The target is a BlaI/MecI/CopY family transcriptional regulator from Pseudomonadota, possibly a single domain of it.

Target sequence: MARKKSQQLTDTEQQIMQILWDKGEASVKDITEILSQEKATAYTTVQTMCKIIAEKGYADFRKEGRAFIYSPKITQSEARQGALKALLNRFFGGSPEILAQHLIKETDLDLQDLEALQDKIDAAKE

Starting minibinder sequence: SFFLEMAREGLIDLLEEAIDIMLARRAEEGESGEESEEERRRMYERMYERVRRLFDRLEEEMRREQ

The predicted pose of the binder on its target:
Amino acid sequence: MARKKSQQLTDTEQQIMQILWDKGEASVKDITEILSQEKATAYTTVQTMCKIIAEKGYADFRKEGRAFIYSPKITQSEARQGALKALLNRFFGGSPEILAQHLIKETDLDLQDLEALQDKIDAAKE
Amino acid sequence: SFFLEMAREGLIDLLEEAIDIMLARRAEEGESGEESEEERRRMYERMYERVRRLFDRLEEEMRREQ
Repeated sequence: MARKKSQQLTDTEQQIMQILWDKGEASVKDITEILSQEKATAYTTVQTMCKIIAEKGYADFRKEGRAFIYSPKITQSEARQGALKALLNRFFGGSPEILAQHLIKETDLDLQDLEALQDKIDAAKE
Repeated sequence: SFFLEMAREGLIDLLEEAIDIMLARRAEEGESGEESEEERRRMYERMYERVRRLFDRLEEEMRREQ
């Protein structure tokens, strides 16, 4: 009851958000028709997922007649940055510096490349 | 997974901004020219490869933890 809910989207919830970001807004009917082009998806399933997406804070809705129209509450950029922050907390102790160290480790950089990159970063800090 | 995909896109957004800031600073120091555009492209290509390798490893680690 007072437990923190997951802020991460499932695969299908992400597909719905992508529809909303692409179109600006959409009804549950519109979303159902789009999703059903690839896989038969029930209207009531989409309606439930839209409610979950709104509960997670990604979308708002309004009622127009009998239709529920969903729209994004956050931008795609904000969602991406939120996922990156969650990644930092989960794998890198919340530290961008530790993430940067792993980026260097995952490449075959030589010492000259590392020094050039560090020099550019230091120059940008002025 | 879509979590990792979204996080990867977020990291790319930040690194592209960092590269653009570094190149803008070089232009203020009078280093701009045709070589600057090719260097920008090479920096982006290296960045994309580094990010790809990192996230392949993170997906592997997530499988191990499950």

All structures and outcomes here are computed, and none has been checked by experiment.

## Trial 1: F3→A + F55→H

The starting design is the first reference. Its F3, in the first helix, lies against the target's Q8, A83, A86 and L87, and its F55, in the second, also meets L87. What happens if one ring is removed and the other becomes polar?

Prediction: A large loss, with no reliable placement of the binder. Stripping hydrophobic cover from both sides of target L87 is a plausible cause.

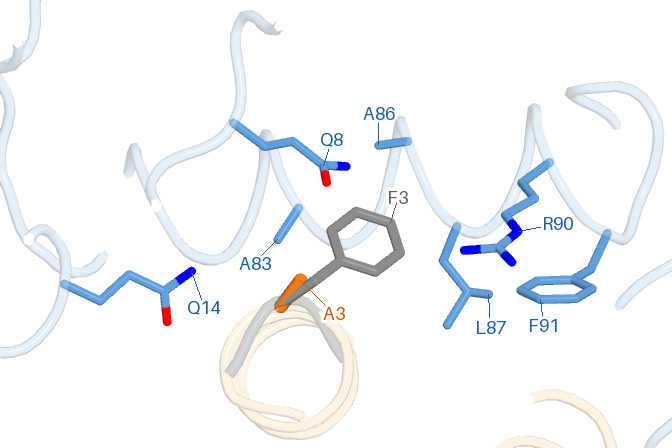
F3→A near target Q8, A83, A86 and L87, with the old side chain in gray, the new one in orange and target residues in blue. These views use one predicted model apiece and draw its polar contacts as dashes; the text counts only contacts that most of the models share.

## Trial 2: F2→L + F3→E + E29→Q

Binder F2 touches the target's D11 and Q14, F3 covers the patch around A86, and E29 has no lasting partner. How does the binder fare with leucine and glutamate at its tip?

Prediction: It comes out behind. L2 keeps only target Q14 and E3 only Q8, while Q29 stays unengaged. A carboxylate probably suits the nonpolar A83, A86 and L87 poorly, though the swaps are not separated.

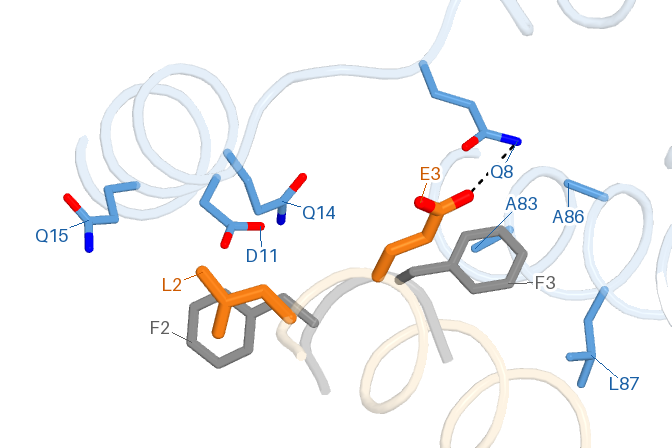
F3→E and F2→L beside target Q8, D11, Q14, A86 and L87.

## Trial 3: G10→L + R26→K

In the first helix, binder G10 grazes the target's R80 and L84, and R26 makes no regular contact. What does a side chain at position 10 do, alongside a conservative change at 26?

Prediction: The pair is expected to hurt badly, and the model cannot settle on a bound position. The contacts do not explain why.

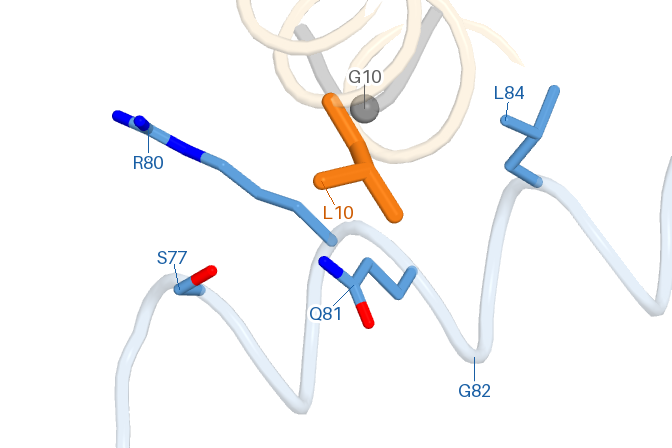
G10→L, laid onto the earlier design's pose, near target R80, Q81 and L84.

## Trial 4: G10→Y + A18→F

Binder G10 only skims target R80 and L84, and A18, two turns along, touches nothing consistently. What follows from an aromatic ring at each?

Prediction: A gain, and this design becomes the reference. Y10 lies against the target's R80, Q81, L84 and A124, and F18 settles among L109, D113, A116, L117 and K120. Both rings probably bury surface that the small residues left open, which seems to outweigh a lost salt bridge between binder D13 and target R80. Since tyrosine fits, bulk alone is unlikely to explain trial 3.

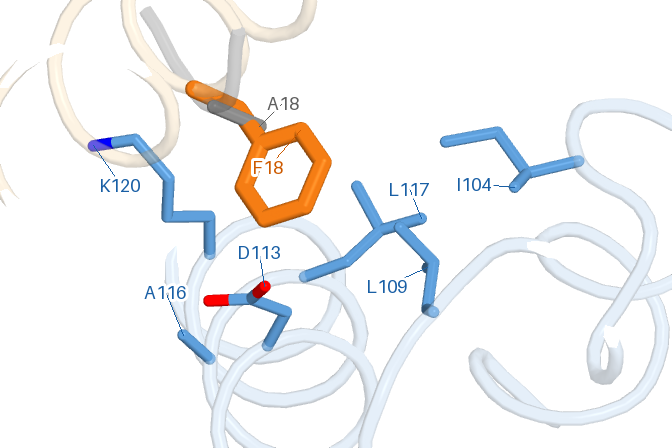
A18→F near target L109, D113, A116, L117 and K120, with the old binder laid onto the new pose.

## Trial 5: M6→H + E9→A

Binder M6 rests on the target's R80 and A83, and E9 also leans on R80. How do histidine and alanine serve there?

Prediction: They come out far behind, with no dependable model of the complex. A rigid, polar ring may be a poor substitute for methionine's flexible chain, and alanine gives up reach toward target R80. Either could be responsible.

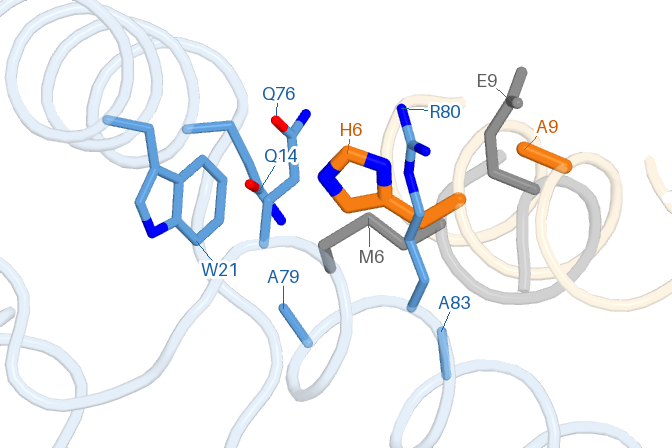
M6→H and E9→A near target A79, R80 and A83.

## Trial 6: M22→V + M47→L

Binder M22 touches the target's L109 and D113, while M47, in the second helix, has no regular partner. What comes of replacing both with branched side chains?

Prediction: The swaps are expected to help, and both enter the reference. V22 keeps target D113, and L47 brushes L103 and L109. Binder M43 now reaches L109, and salt bridges join binder E9 to target R80 and binder R46 to target D108. The helices may sit better around that loop, but neither swap can be credited alone.

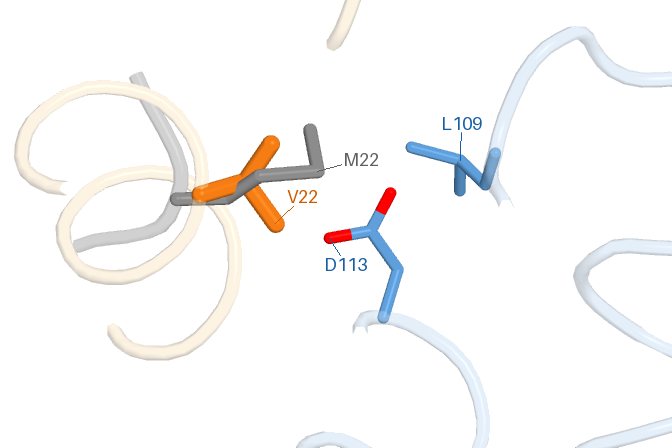
M22→V beside target L109 and D113.

## Trial 7: F2→A + F3→M + R50→N

Binder F2 now touches target L9 and Q14, and F3 spans Q8, A83, A86, L87 and F91. Binder R50 meets target L103, hydrogen-bonds to the H102 backbone and pairs with E106, but sits near the like-charged K105. What if all three get smaller?

Prediction: The design comes out ahead and is the new reference. A2 touches target D11 and Q14, hydrogen-bonding to D11 through its own backbone. M3 retains Q8 and A86, and N50 hydrogen-bonds to the backbone of L103 and K105. Relief of charge repulsion may contribute. Position 3 evidently can do without a ring, perhaps provided it stays long and nonpolar.

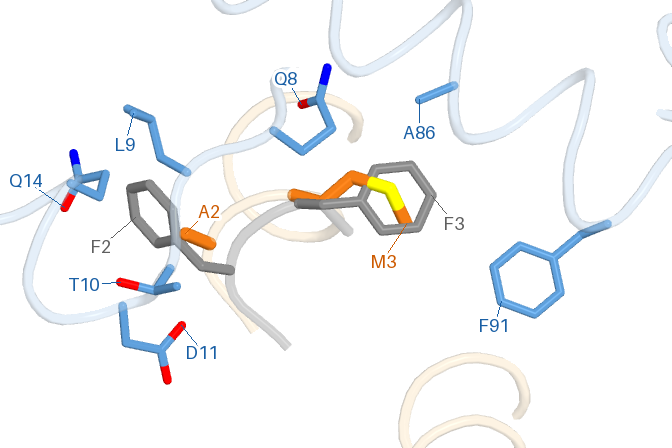
F3→M and F2→A near target Q8, D11, Q14 and A86.

## Trial 8: M43→L + E61→R

In the second helix, binder M43 contacts target L109, and E61 just reaches F91. Does a hydrophobic exchange plus a charge reversal matter?

Prediction: There is no clear change, so the reference stays. L43 keeps target L109, and R61 lies against F91. Leucine seems to do methionine's job, and the closer contact with F91 brings no evident benefit.

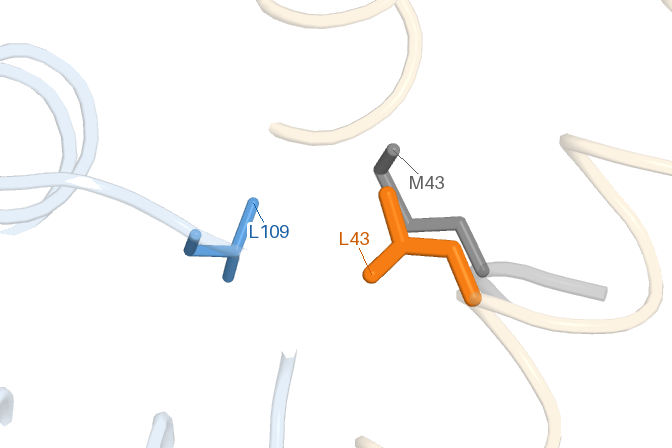
M43→L beside target L109.

## Trial 9: R46→Q + E61→R

Binder R46 hydrogen-bonds to the backbone of target E106, and E61 is at the edge of F91. What happens when glutamine takes position 46 and arginine takes 61?

Prediction: The result is about level, and neither swap is kept. Q46 loses the bond and only grazes target T107, while R61 again meets F91. The bond appears dispensable, perhaps because water can replace it.

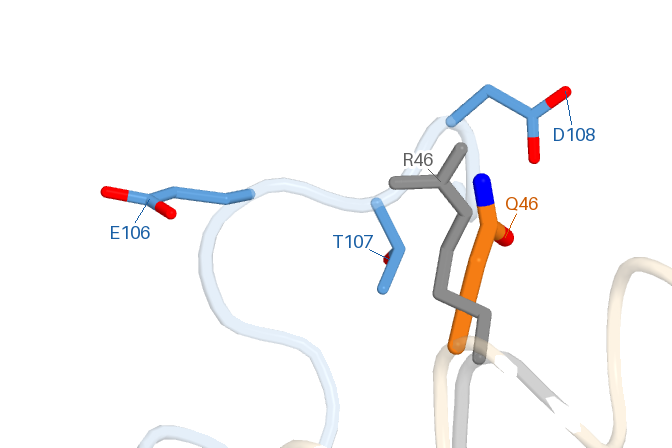
R46→Q near target E106, T107 and D108.

## Trial 10: E45→A + E61→R

Binder E45 has no lasting target contact, and E61 skims target F91. What is the effect of removing both negative charges?

Prediction: It is essentially a tie, leaving the reference in place. A45 stays out of contact, and R61 rests on target F91. Arginine can stack on aromatic rings, but here that seems to add little.

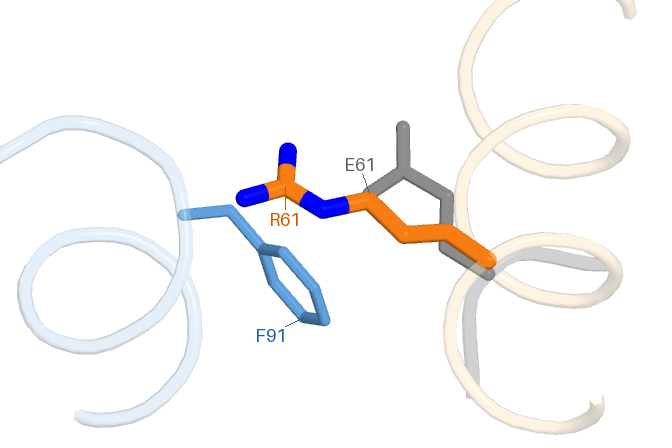
E61→R beside target F91.

## Trial 11: E5→D + R53→E

Binder E5 has no regular partner, and R53 lightly touches target E106, next to K105. How does a negative charge at 53 compare with a positive one?

Prediction: They come out about even, and nothing is carried forward. E53 forms a salt bridge with target K105, and D5 remains unengaged. An ion pair at the rim may barely repay the cost of displacing water.

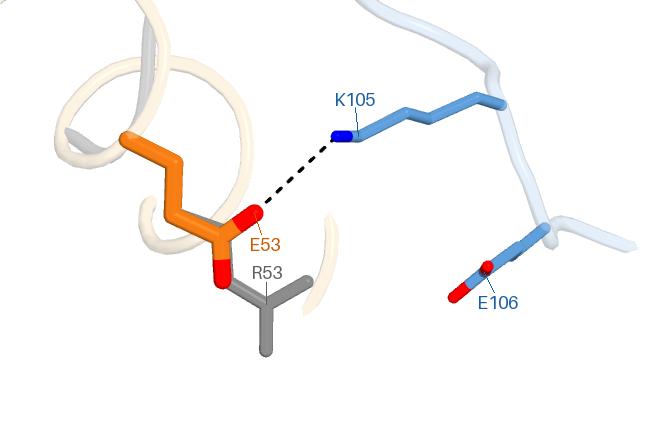
R53→E near target K105 and E106.

## Trial 12: M6→W + V22→K

Binder M6 sits against target R80 and A83, and V22 against L109 and D113. What do a large ring and a positive charge bring?

Prediction: A large loss. W6 spreads across the target's L9, Q14, W21, A79 and R80 but leaves A83, and K22 trades its packing for a hydrogen bond to the D108 backbone. Binder Y10, L11 and L14 lose target A124, L103 and I121, respectively. The new residues may shift the helix out of its seat, so touching more of the target locally need not help.

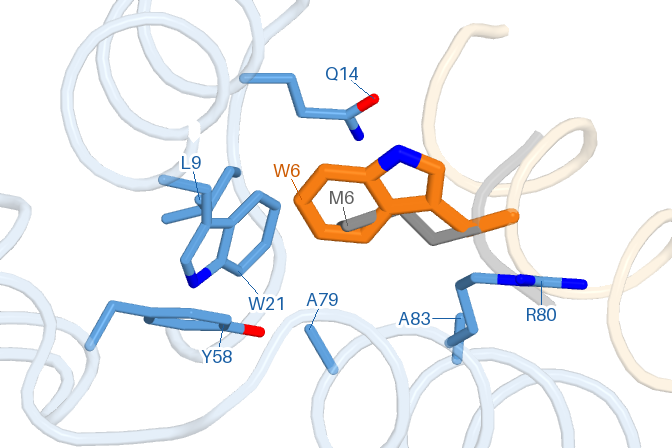
M6→W among target L9, Q14, W21, A79, R80 and A83.

## Trial 13: L4→Y + F55→Y

Binder L4 brushes target L87 and F91, and F55 rests on L87. How does a tyrosine at each position fare?

Prediction: The pair is expected to hurt. Both tyrosines touch target L87, so lost packing is not the obvious cause. Their hydroxyls may lack partners in this greasy spot, which would fit the loss with histidine at 55, although neither swap at 55 is tested alone.

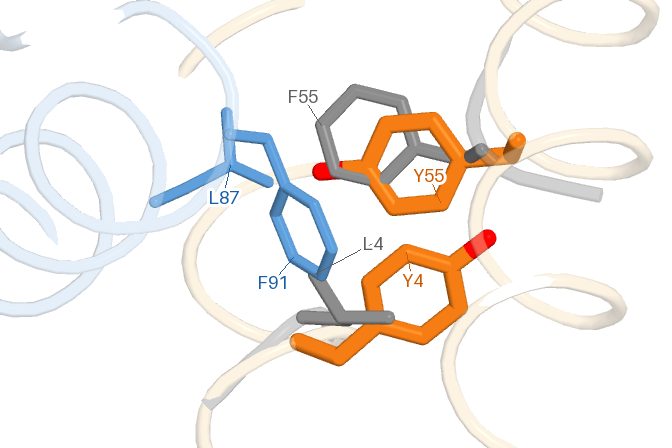
L4→Y and F55→Y near target L87 and F91.

## Trial 14: L11→E + L47→R

Binder L11 contacts target L103, and L47 lies at the fringe of L103, T107 and L109. What if these leucines become oppositely charged residues?

Prediction: The design falls far behind, and no trustworthy docking emerges. Burying charges beside the target's leucines is probably costly, and it may also disturb the packing between the binder's own helices.

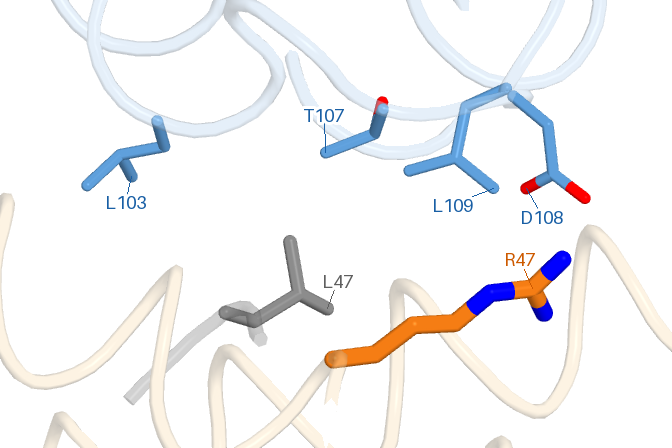
L47→R, laid onto the earlier design's pose, near target L103, T107 and L109.

## Trial 15: L11→I + R26→A + L58→A

Binder L11 touches target L103, R26 now forms a salt bridge with D108, and L58 meets L87, F91 and F92. What results from reshaping the first and trimming the others?

Prediction: Little changes, and the reference stands. I11 reaches target L84 and L99 as well as L103. A26 loses the salt bridge, and A58 keeps only F91. Broader packing at 11 may offset those losses, or the trimmed side chains may matter little.

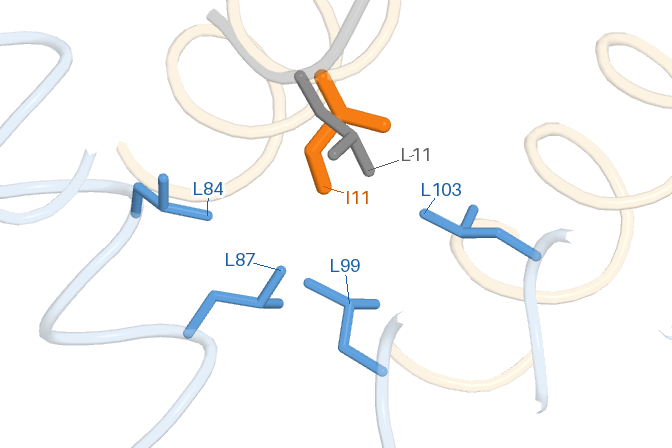
L11→I among target L84, L87, L99 and L103.

## Trial 16: E9→D + F18→W

Binder E9 leans on target R80, and F18 sits among L109, D113, A116 and L117. What about a shorter acid and a larger ring?

Prediction: A loss. D9 does form a salt bridge with target R80, and W18 adds I104, K120 and a hydrogen bond to the D113 backbone. However, binder V22 and M43 both lose target L109. Tryptophan may displace its neighbours, or aspartate may weaken the helix.

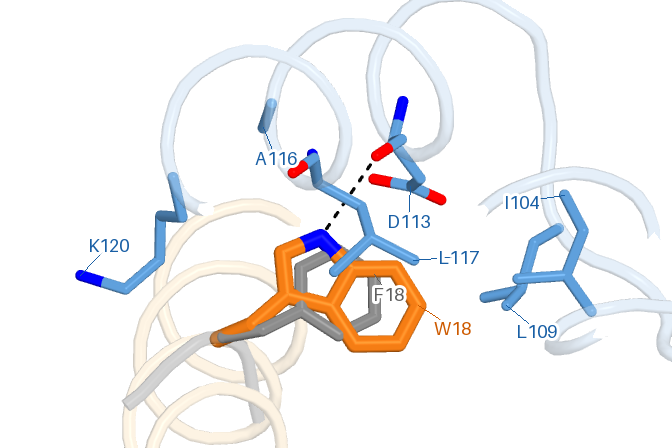
F18→W among target I104, L109, D113, L117 and K120.

## Trial 17: A7→M + V22→T + L58→V

Binder A7 faces target A83 and L87, V22 meets L109 and D113, and L58 touches L87, F91 and F92. How do these three swaps work together?

Prediction: They are expected to hurt greatly. M7 reaches nothing new, T22 keeps target L109 and hydrogen-bonds to D113, and V58 loses F92. Meanwhile binder M6 loses target A83, and binder E9 loses R80. Since alanine is tolerated at 58 in trial 15, crowding at 7 is a likelier cause than lost bulk at 58, though polarity at 22 may contribute.

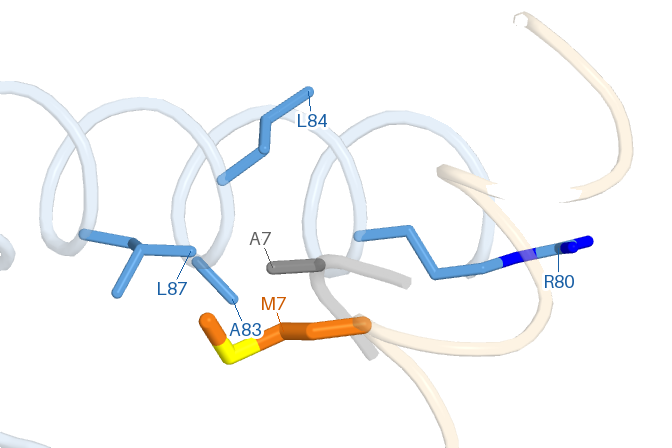
A7→M near target R80, A83, L84 and L87.

## Trial 18: E9→Q + E61→R

Binder E9 lies along target R80, and E61 grazes F91. Does it matter if position 9 keeps its length but loses its charge?

Prediction: The design comes out level, and the swaps are not kept. Q9 still contacts target R80, and R61 meets F91. With alanine and aspartate both appearing in predicted losses, length may count for more than charge at 9.

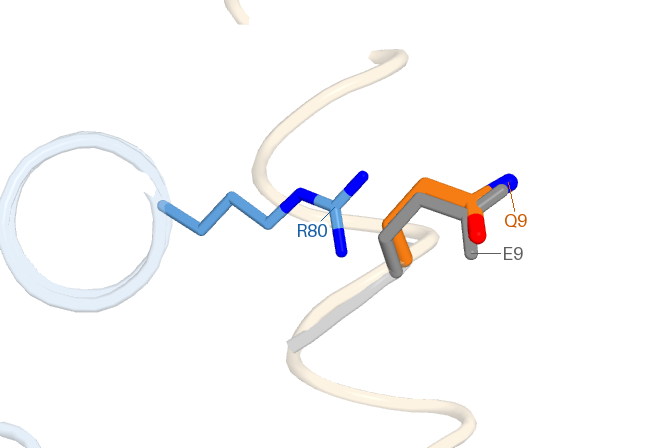
E9→Q beside target R80.

## What this target wants

The best design is the reference from trial 7, which comes out far ahead of the start in the prediction. It carries F2→A + F3→M + G10→Y + A18→F + M22→V + M47→L + R50→N.

Final sequence: SAMLEMAREYLIDLLEEFIDIVLARRAEEGESGEESEEERRRMYERLYENVRRLFDRLEEEMRREQ

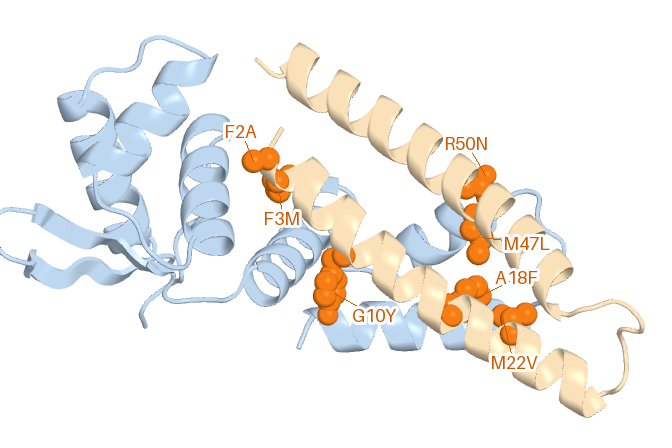
The whole final complex, with the target in pale blue, the binder in pale orange and side chains that differ from the start as orange spheres.

Because the swaps come in groups, each preference below is an inference. The predictions favor a largely nonpolar face on the binder's first helix, with tyrosine at 10 against target R80, Q81, L84 and A124, and phenylalanine at 18 against L109, A116 and L117. Around these rings they favor alanine at 2 and 7, methionine at 3 and 6, leucine or isoleucine at 11, and valine at 22.

On the binder's second helix, they favor methionine or leucine at 43 and leucine at 47 near target L109, neutral asparagine at 50 to bond with the backbone of L103 and K105, and phenylalanine at 55 against L87. Charge changes at binder positions 26, 45, 46, 53 and 61 seem to matter little.

The predictions argue against charges at binder positions 3, 11, 22 and 47, polar rings at 55, histidine or tryptophan at 6, and extra bulk at 7 or beyond phenylalanine at 18. Overall, they favor filling open hydrophobic surface without disturbing neighbouring contacts.